Nanobody substitutions against an alanine-rich face of NIF3

A lone arginine sits in a loop at the edge of this site on NGG1p interacting factor NIF3 from Kytococcus. Most of the remaining surface is helical alanine, offering little more than methyl groups and backbone, with a few acidic residues around it.

Target sequence: MTTHQSSRIDTLVFTVPRDDADAVLAALFAAGAGRIGDYTECAFTVDGVGQFRPVGDADPTIGTVGEIERVEERRCEVPFTAAEKEAILAALVAAHPYEEPSFFVIANAA

Starting nanobody: QVQLVESGGGLVQPGGSLRLSCAASGSIAKLFRIGWYRQAPGEQRESVASMVLGKYIFYADSVKGRFTISRDNAKNTVALQMNSLKPEDTAVYYCHAAEVEGRKVEQYWGQGTQVTVSS

Folding the sequences together gives this model.
Amino acid sequence: MTTHQSSRIDTLVFTVPRDDADAVLAALFAAGAGRIGDYTECAFTVDGVGQFRPVGDADPTIGTVGEIERVEERRCEVPFTAAEKEAILAALVAAHPYEEPSFFVIANAA
Amino acid sequence: QVQLVESGGGLVQPGGSLRLSCAASGSIAKLFRIGWYRQAPGEQRESVASMVLGKYIFYADSVKGRFTISRDNAKNTVALQMNSLKPEDTAVYYCHAAEVEGRKVEQYWGQGTQVTVSS
């Protein structure tokens, strides 16, 4: 087995409405993400604009069925210990304002 | 503000067992994360075991199968059962907790309890 087990640092990438980003990051940090050596609360963030069009029987939290919505969002990239992934993702889902947040994980090959 | 107090450390022979306990001043059921770190002389502090959202449990590879984290909501404590202790487990063990306060994370540390595994 390689050295990619519990010591490997992967990256959680997600987007979130800008005003909610700090609260979601705090939850991730509380769950244990963002720790690298003697540094805590580590993250990289970029402000941007997310967009979507609700269709059909969608029941959107934001926007109107049939219309494109544009939302000021923050893309957050947060390091975490790969073995703790289940807890980190649970924290994201619990804290995120959307019921189904947009996210993915980058597994570290280094 | 949460205060954490560890107990249960001591000297034990290799292969022995110890049970650490961490008492919290506030309800542990409301803490986002609670668990144990350890630090040996000359080493960085490392996470040993933790419980997140009251149910997601992590163990460091070096202690899996030997250590068990548990909580007792009635006593408002978190325990670390340490079996099959090795000299490499010698360290100061710290209780650690985190909670979310609005848009900020708050982290709390106990003062630590010494565990020494030696013949």
């Amino acid at each position: 087995m390689t050295t990619h087990q519990s010591s490997r640092i992967d990256t959680l990438v997600f987007t979130v409405p800008r005003d909610d980003a700090d609260a979601v990051l705090a939850a991730l940090f509380a769950a244990g993400a963002g720790r690298i050596g003697d540094y805590t609360e580590c993250a990289f963030t970029v402000d941007g604009v997310g967009q979507f069009r609700p269709v059909g029987d969608a029941d959107p939290t934001i926007g109107t069925v049939g219309e494109i919505e544009r939302v000021e969002e923050r893309r957050c990239e947060v390091p975490f210990t790969a073995a703790e992934k289940e807890a980190i993702l649970a924290a994201l889902v619990a804290a995120h304002p959307y019921e189904e947040p947009s996210f993915f994980v980058i597994a570290n090959a280094a | 503000q949460v205060q954490l107090v560890e107990s249960g450390g001591g000297l034990v022979q290799p292969g022995g067992s110890l049970r650490l306990s961490c008492a919290a001043s506030g309800s542990i059921a409301k803490l986002f994360r609670i668990g144990w770190y350890r630090q040996a002389p000359g080493e960085q502090r490392e996470s040993v075991a933790s419980m997140v959202l009251g149910k997601y449990i992590f163990y460091a590879d070096s202690v899996k199968g030997r250590f068990t984290i548990s909580r007792d909501n009635a006593k408002n404590t978190v325990a670390l059962q340490m079996n099959s202790l090795k000299p490499e487990d010698t360290a100061v063990y710290y209780c650690h907790a985190a909670e979310v306060e609005g848009r900020k994370v708050e982290q709390y540390w106990g003062q630590g309890t010494q565990v020494t595994v030696s013949s």

Numbering runs sequentially along each chain, without an antibody scheme. All structures and binding changes here came from computer prediction, and none was measured.

The first variant combined R33->L in CDR1, F58->Y in CDR2 and V105->Y in CDR3. R33 had hydrogen-bonded to the backbone of target A31 and touched G32, F58 had met target A83 and E84, and V105 had covered target A26, F29, A30 and E41. The set was predicted to impair binding. The nanobody shifted, putting L33 on target A30 and Y105 on target A23, A26 and A27, while Y58 hydrogen-bonded to target R35. Losing the backbone bond may have let it slide. The start remained the incumbent, the best design so far.

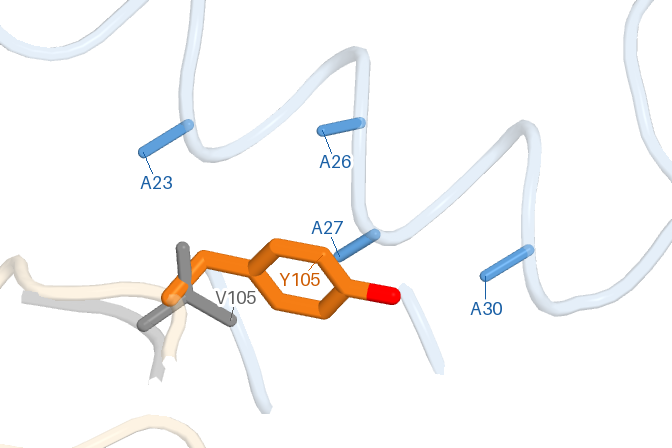
V105->Y near target A23, A26, A27 and A30, with the old binder laid onto the new pose, the old side chain gray, the new orange and target residues blue. Throughout, dashed lines are the polar contacts of just the one model drawn; the text follows the consensus of the predictions, so the two can differ.

Next came V52->S, R103->H and Q107->G. V52 had rested on target A31 and A87, R103 had formed a salt bridge with target D22, and Q107 had grazed target R35. Predicted binding was severely impaired, and no reliable pose emerged. Serine may have been too small and polar to fill the space between two alanines.

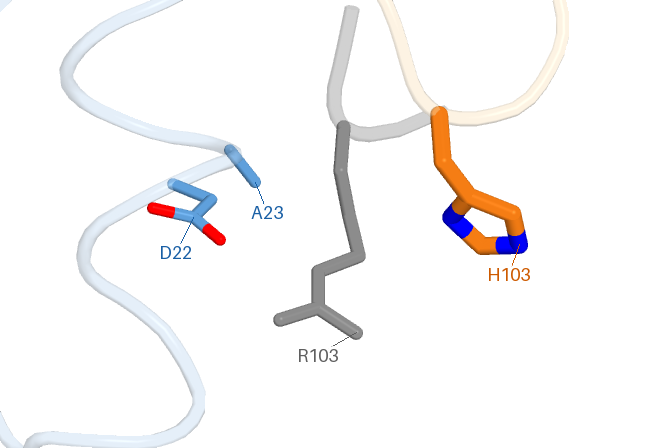
R103->H overlaid on the earlier pose, beside target D22 and A23.

L53->M, E99->I and V100->L changed a leucine lying on target A90, a glutamate just reaching target A30 and a valine against target A26 and A27. This variant was predicted to impair binding. M53 moved to target A94, L100 moved to target A95, and I99 found no lasting partner. Binder R103 gained a salt bridge to target D20, but binder A98 left target A30. The longer side chains plausibly disturbed a close fit.

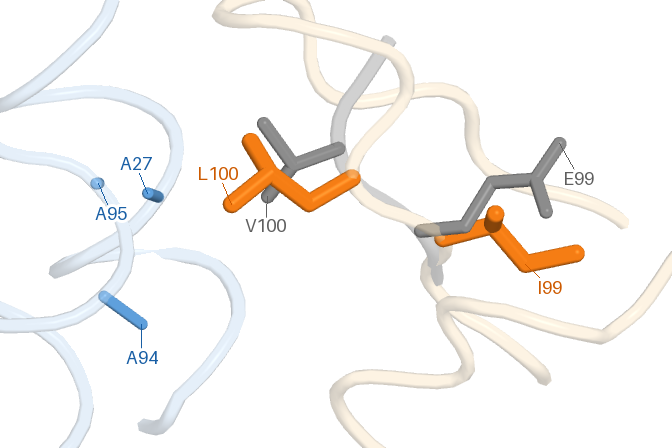
V100->L and E99->I in the new pose, with target A27, A94 and A95.

Another variant carried F32->R, R33->Y and Y56->N. F32 had spread across target A27, A30, A31 and A91, R33 had held the target backbone, and Y56 had lain along target E86, A87 and A90. A large impairment of binding was predicted. The nanobody could not be placed with confidence, perhaps because polar side chains were poor replacements for rings that covered methyl groups.

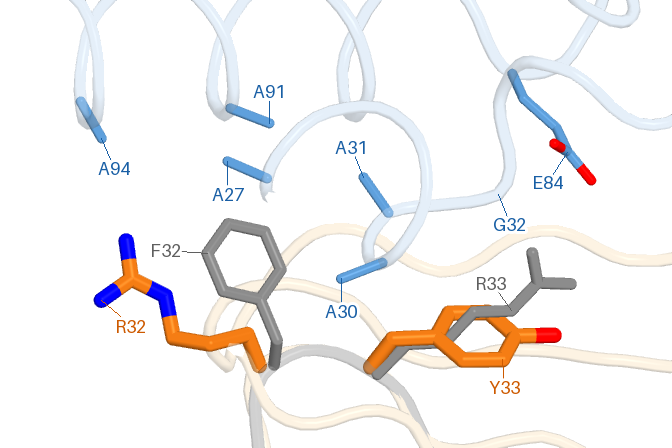
R33->Y and F32->R on the earlier pose, near target A27, A30, A31, G32 and E84.

F32->I, R33->Q and V52->Y replaced three residues that converged on target A31. Together they were predicted to impair binding sharply, leaving no dependable pose. Isoleucine lacks a flat ring, glutamine lacks arginine's charge and reach, and tyrosine needs much more room than valine, so any of them could have contributed.

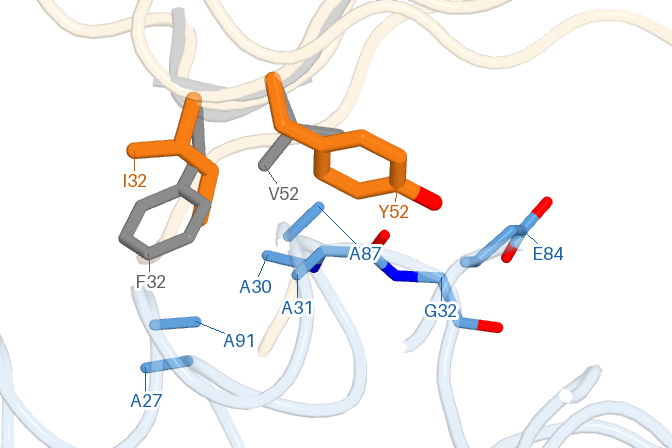
F32->I and V52->Y on the earlier pose, around target A27, A30, A31 and A87.

The following variant made F32->Y over the target's central alanines, Y56->F along target E86, A87 and A90, and R103->A at the salt bridge to target D22. It was predicted to improve binding and became the incumbent, with all three substitutions carried forward. Y32 kept target A27, A30 and A31, F56 kept its predecessor's partners, and A103 lay against target D22 and A23. Target A91 now met binder L53 instead of residue 32, and binder F58 picked up target A87. Retaining both rings may have preserved the fit while CDR2 settled closer. The salt bridge was dispensable in this combination, though no single substitution could be credited.

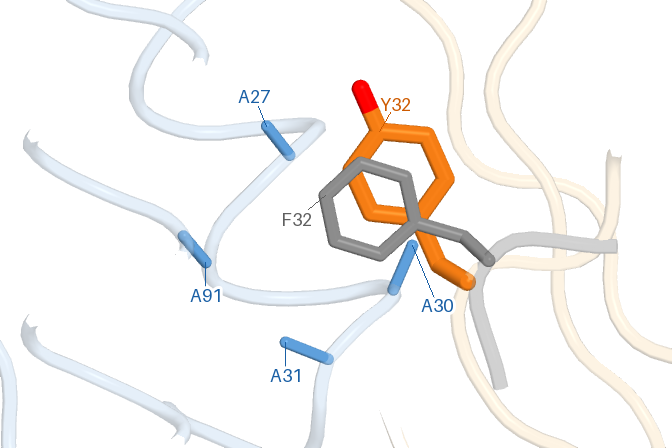
F32->Y with target A27, A30, A31 and A91.

On that background came R33->N, V52->L and F58->Y. In the incumbent, R33 paired with target E84 as well as bonding to the A31 backbone, V52 touched target A31 and A87, and F58 touched target A83, E84 and A87. Modelled binding was heavily impaired, with no trustworthy pose. Asparagine was probably too short to do both of arginine's jobs, and leucine may have crowded the alanines.

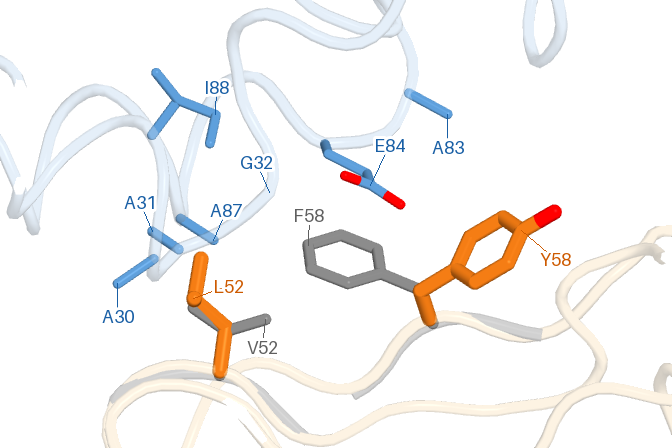
F58->Y and V52->L on the earlier pose, near target A31, A83, E84 and A87.

L31->S, E99->G and Q107->E involved a leucine without a steady partner, the glutamate skimming target A30, and a glutamine now hydrogen-bonded to target R35. They were predicted to impair binding greatly. No convincing complex formed, and the earlier contacts did not explain why, since glutamate could in principle pair with arginine.

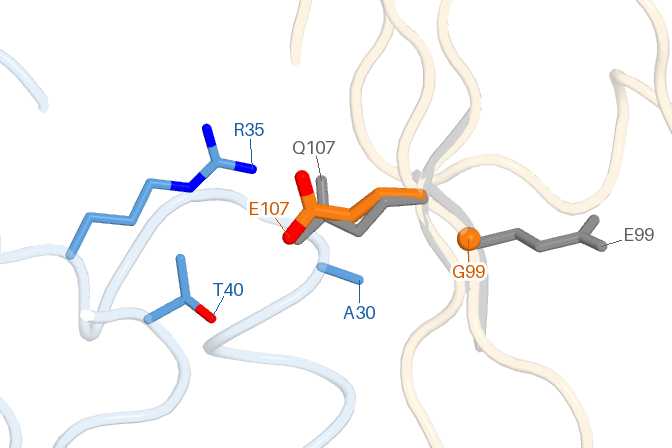
Q107->E and E99->G on the earlier pose, with target A30, R35 and T40.

Then F58->L, V100->E and G102->H were tried. F58 had covered target A83, E84 and A87, V100 had sat on target A26 and A27, and G102 had brushed target A23. The prediction was much weaker binding, without a settled pose. One likely cost was placing glutamate against methyl groups, which cannot compensate a charge for lost water.

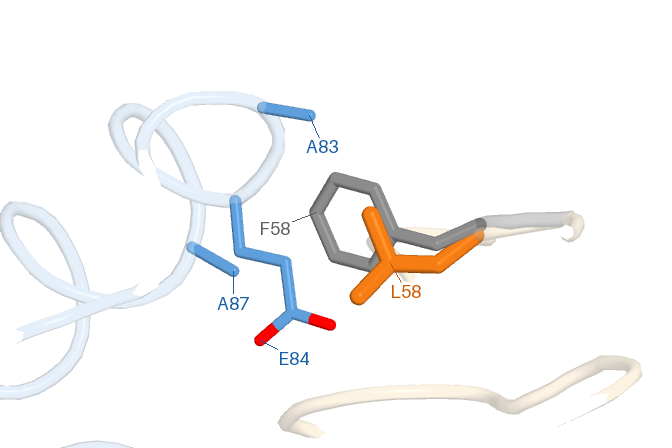
F58->L on the earlier pose, facing target A83, E84 and A87.

R33->F, L53->W and F56->S altered the arginine linking target A31 and E84, the leucine on target A90 and A91, and the ring along target E86, A87 and A90. Binding was predicted to suffer badly, and placement became uncertain. Phenylalanine cannot make arginine's polar bonds, while the other two may have left a bulge beside a hollow.

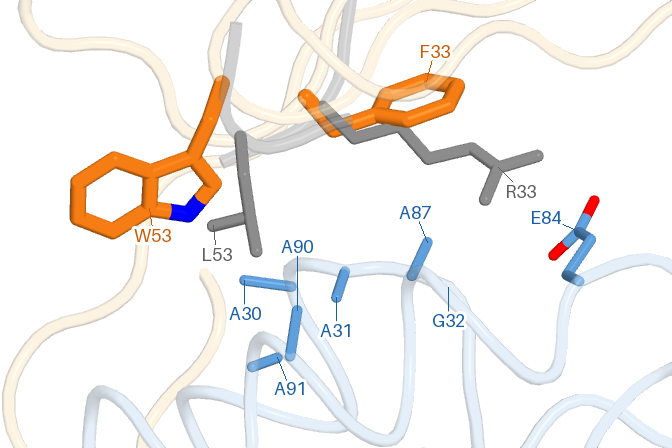
R33->F and L53->W on the earlier pose, near target A31, E84, A90 and A91.

In the next variant, Y32->F changed the ring on target A27, A30 and A31, F56->H the ring on target E86, A87 and A90, and G102->T the glycine near target A23. This was predicted to impair binding strongly and gave no reliable structure. Because the start had docked with F32, suspicion fell more on the polar histidine or the loss of glycine's flexibility.

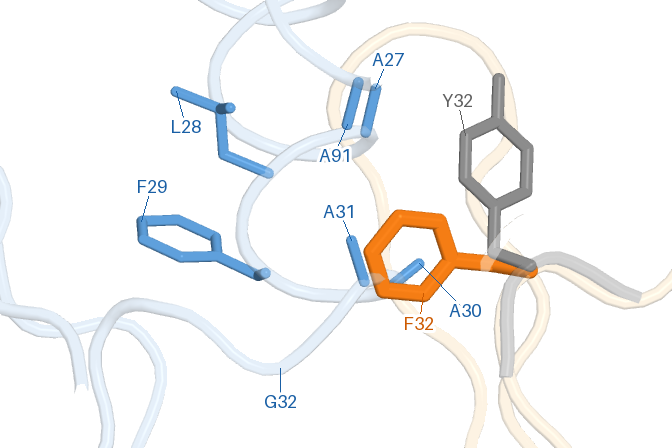
Y32->F on the earlier pose, over target A27, A30, A31 and A91.

Y32->D, R33->E and F56->M replaced the CDR1 pair around target A31 and the ring beside target E86, A87 and A90. Computed binding was far poorer, with no credible pose. Two acids would probably be unwelcome against alanines, especially with one facing target E84, the former salt bridge partner.

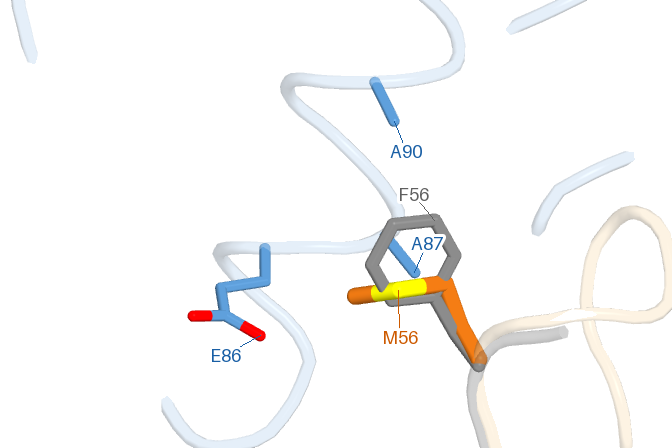
F56->M on the earlier pose, alongside target E86, A87 and A90.

Y32->F, R33->L and Q107->E were then combined. Y32 had covered target A27, A30 and A31, R33 had bonded to target A31 and E84, and Q107 to target R35. The variant was predicted to impair binding severely, and its placement was unreliable. Losing arginine's polar bonds was a plausible cause, although Q107->E had also appeared in an earlier setback.

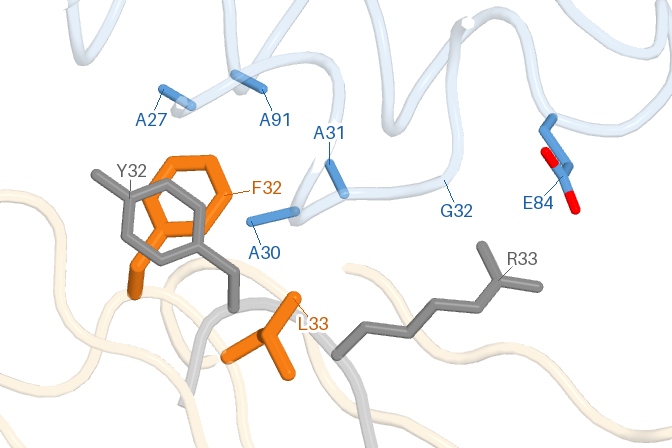
Y32->F and R33->L with target A27, A30, A31, G32 and E84.

V52->F, A103->D and Q107->L changed the valine between target A31 and A87, the alanine against target D22 and A23, and the glutamine bonded to target R35. A steep loss of binding was predicted, with no clear pose. Phenylalanine may not have fitted the valine's space, and aspartate would have brought a like charge toward target D22.

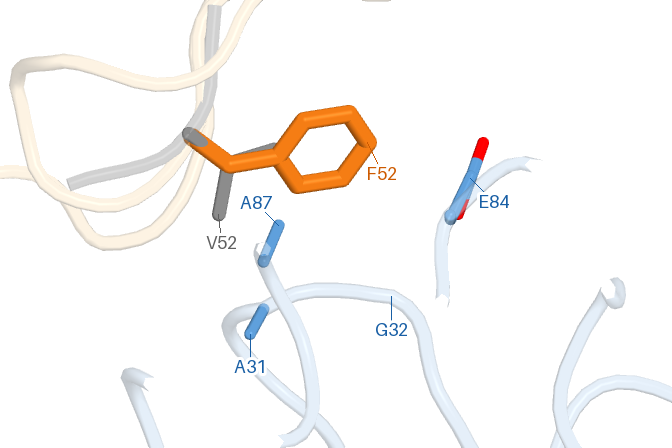
V52->F on the earlier pose, among target A31, G32, E84 and A87.

Another set comprised L53->I, G102->P and V105->A. L53 had touched target A90 and A91, G102 had skimmed target A23, and V105 had met target F29, A30 and E41. Predicted binding was greatly impaired and the complex poorly defined. Proline could have distorted CDR3, alanine offered less surface, and isoleucine branches closer to the backbone than leucine.

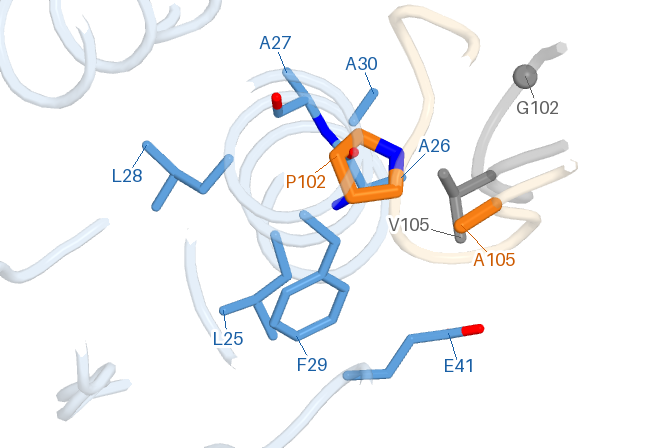
V105->A and G102->P on the earlier pose, near target A26, F29, A30 and E41.

L53->F, F56->I and G102->K exchanged ring and aliphatic character at two positions sharing target A90, and replaced the glycine by target A23. They were predicted to impair binding by a wide margin. With no firm pose the cause stayed open, but shape may have mattered as much as hydrophobicity, or the loop may have needed its glycine.

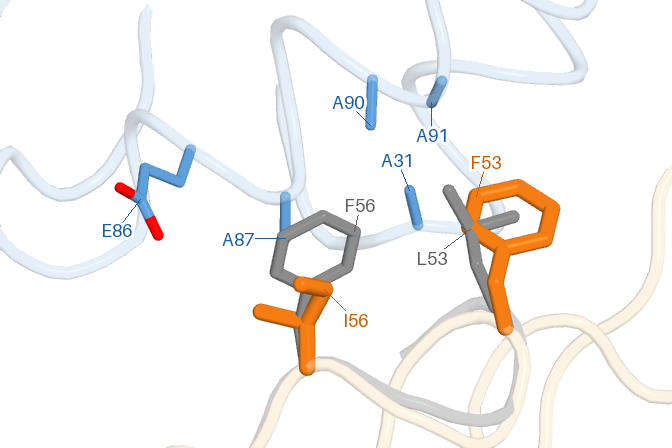
L53->F and F56->I on the earlier pose, against target E86, A87, A90 and A91.

L31->S, G54->E and E99->G changed two residues with no steady target contact and the glutamate that grazed target A30. This variant was predicted to improve binding and replaced the incumbent. S31 and E54 made no lasting contacts, and G99 still only brushed target A30. Binder R33 added packing against target A31, while binder Q107 lost its hydrogen bond to target R35. These contacts hardly explained the gain, which may have come from loop conformation. L31->S and E99->G had fared badly alongside Q107->E, suggesting that Q107->E was harmful there, that G54->E helped here, or both.

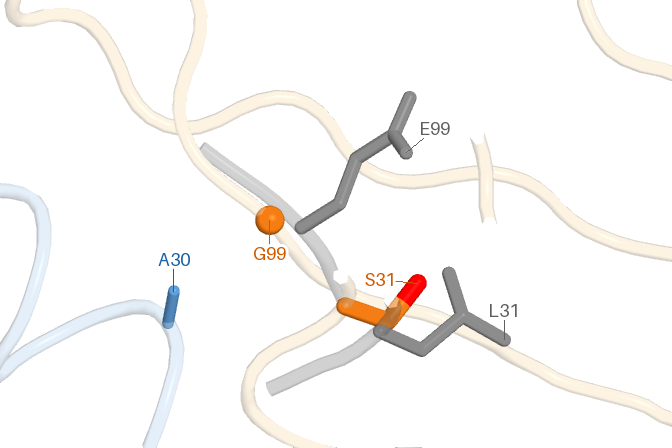
E99->G and L31->S with target A30.

That variant was the best overall, with predicted binding far better than the start and a confidently modelled interface. It carried L31->S, F32->Y, G54->E, Y56->F, E99->G and R103->A.

Final nanobody: QVQLVESGGGLVQPGGSLRLSCAASGSIAKSYRIGWYRQAPGEQRESVASMVLEKFIFYADSVKGRFTISRDNAKNTVALQMNSLKPEDTAVYYCHAAGVEGAKVEQYWGQGTQVTVSS

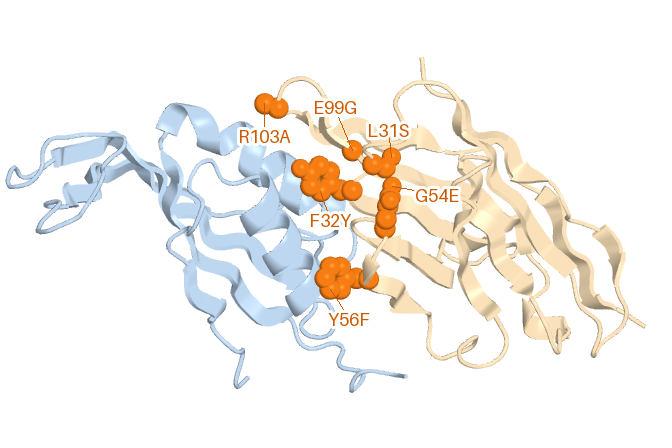
The final complex, with the target pale blue, the binder pale orange and side chains that differ from the start as orange spheres.

For this target, the predictions favored a close-fitting, largely nonpolar cover over the alanines. On the binder, that meant aromatic rings at 32, 56 and 58, valines at 52, 100 and 105, leucine at 53, and small alanines at 98 and 103. Binder R33 supplied the polar anchor to the target's A31 backbone and E84, despite lying near the like charge of target R35, which hydrogen-bonded to binder framework residue Y37. A salt bridge to target D22 was not required.

The predictions disfavored every variant that replaced binder R33, G102 or Q107, resized or reshaped V52, L53, V100 or V105, or gave up one of the three rings. Putting new charges directly on the alanine face also looked unpromising. Because substitutions always came in groups, these preferences are inferences, but they point toward keeping the shapes of the central side chains and exploring the loop positions around them.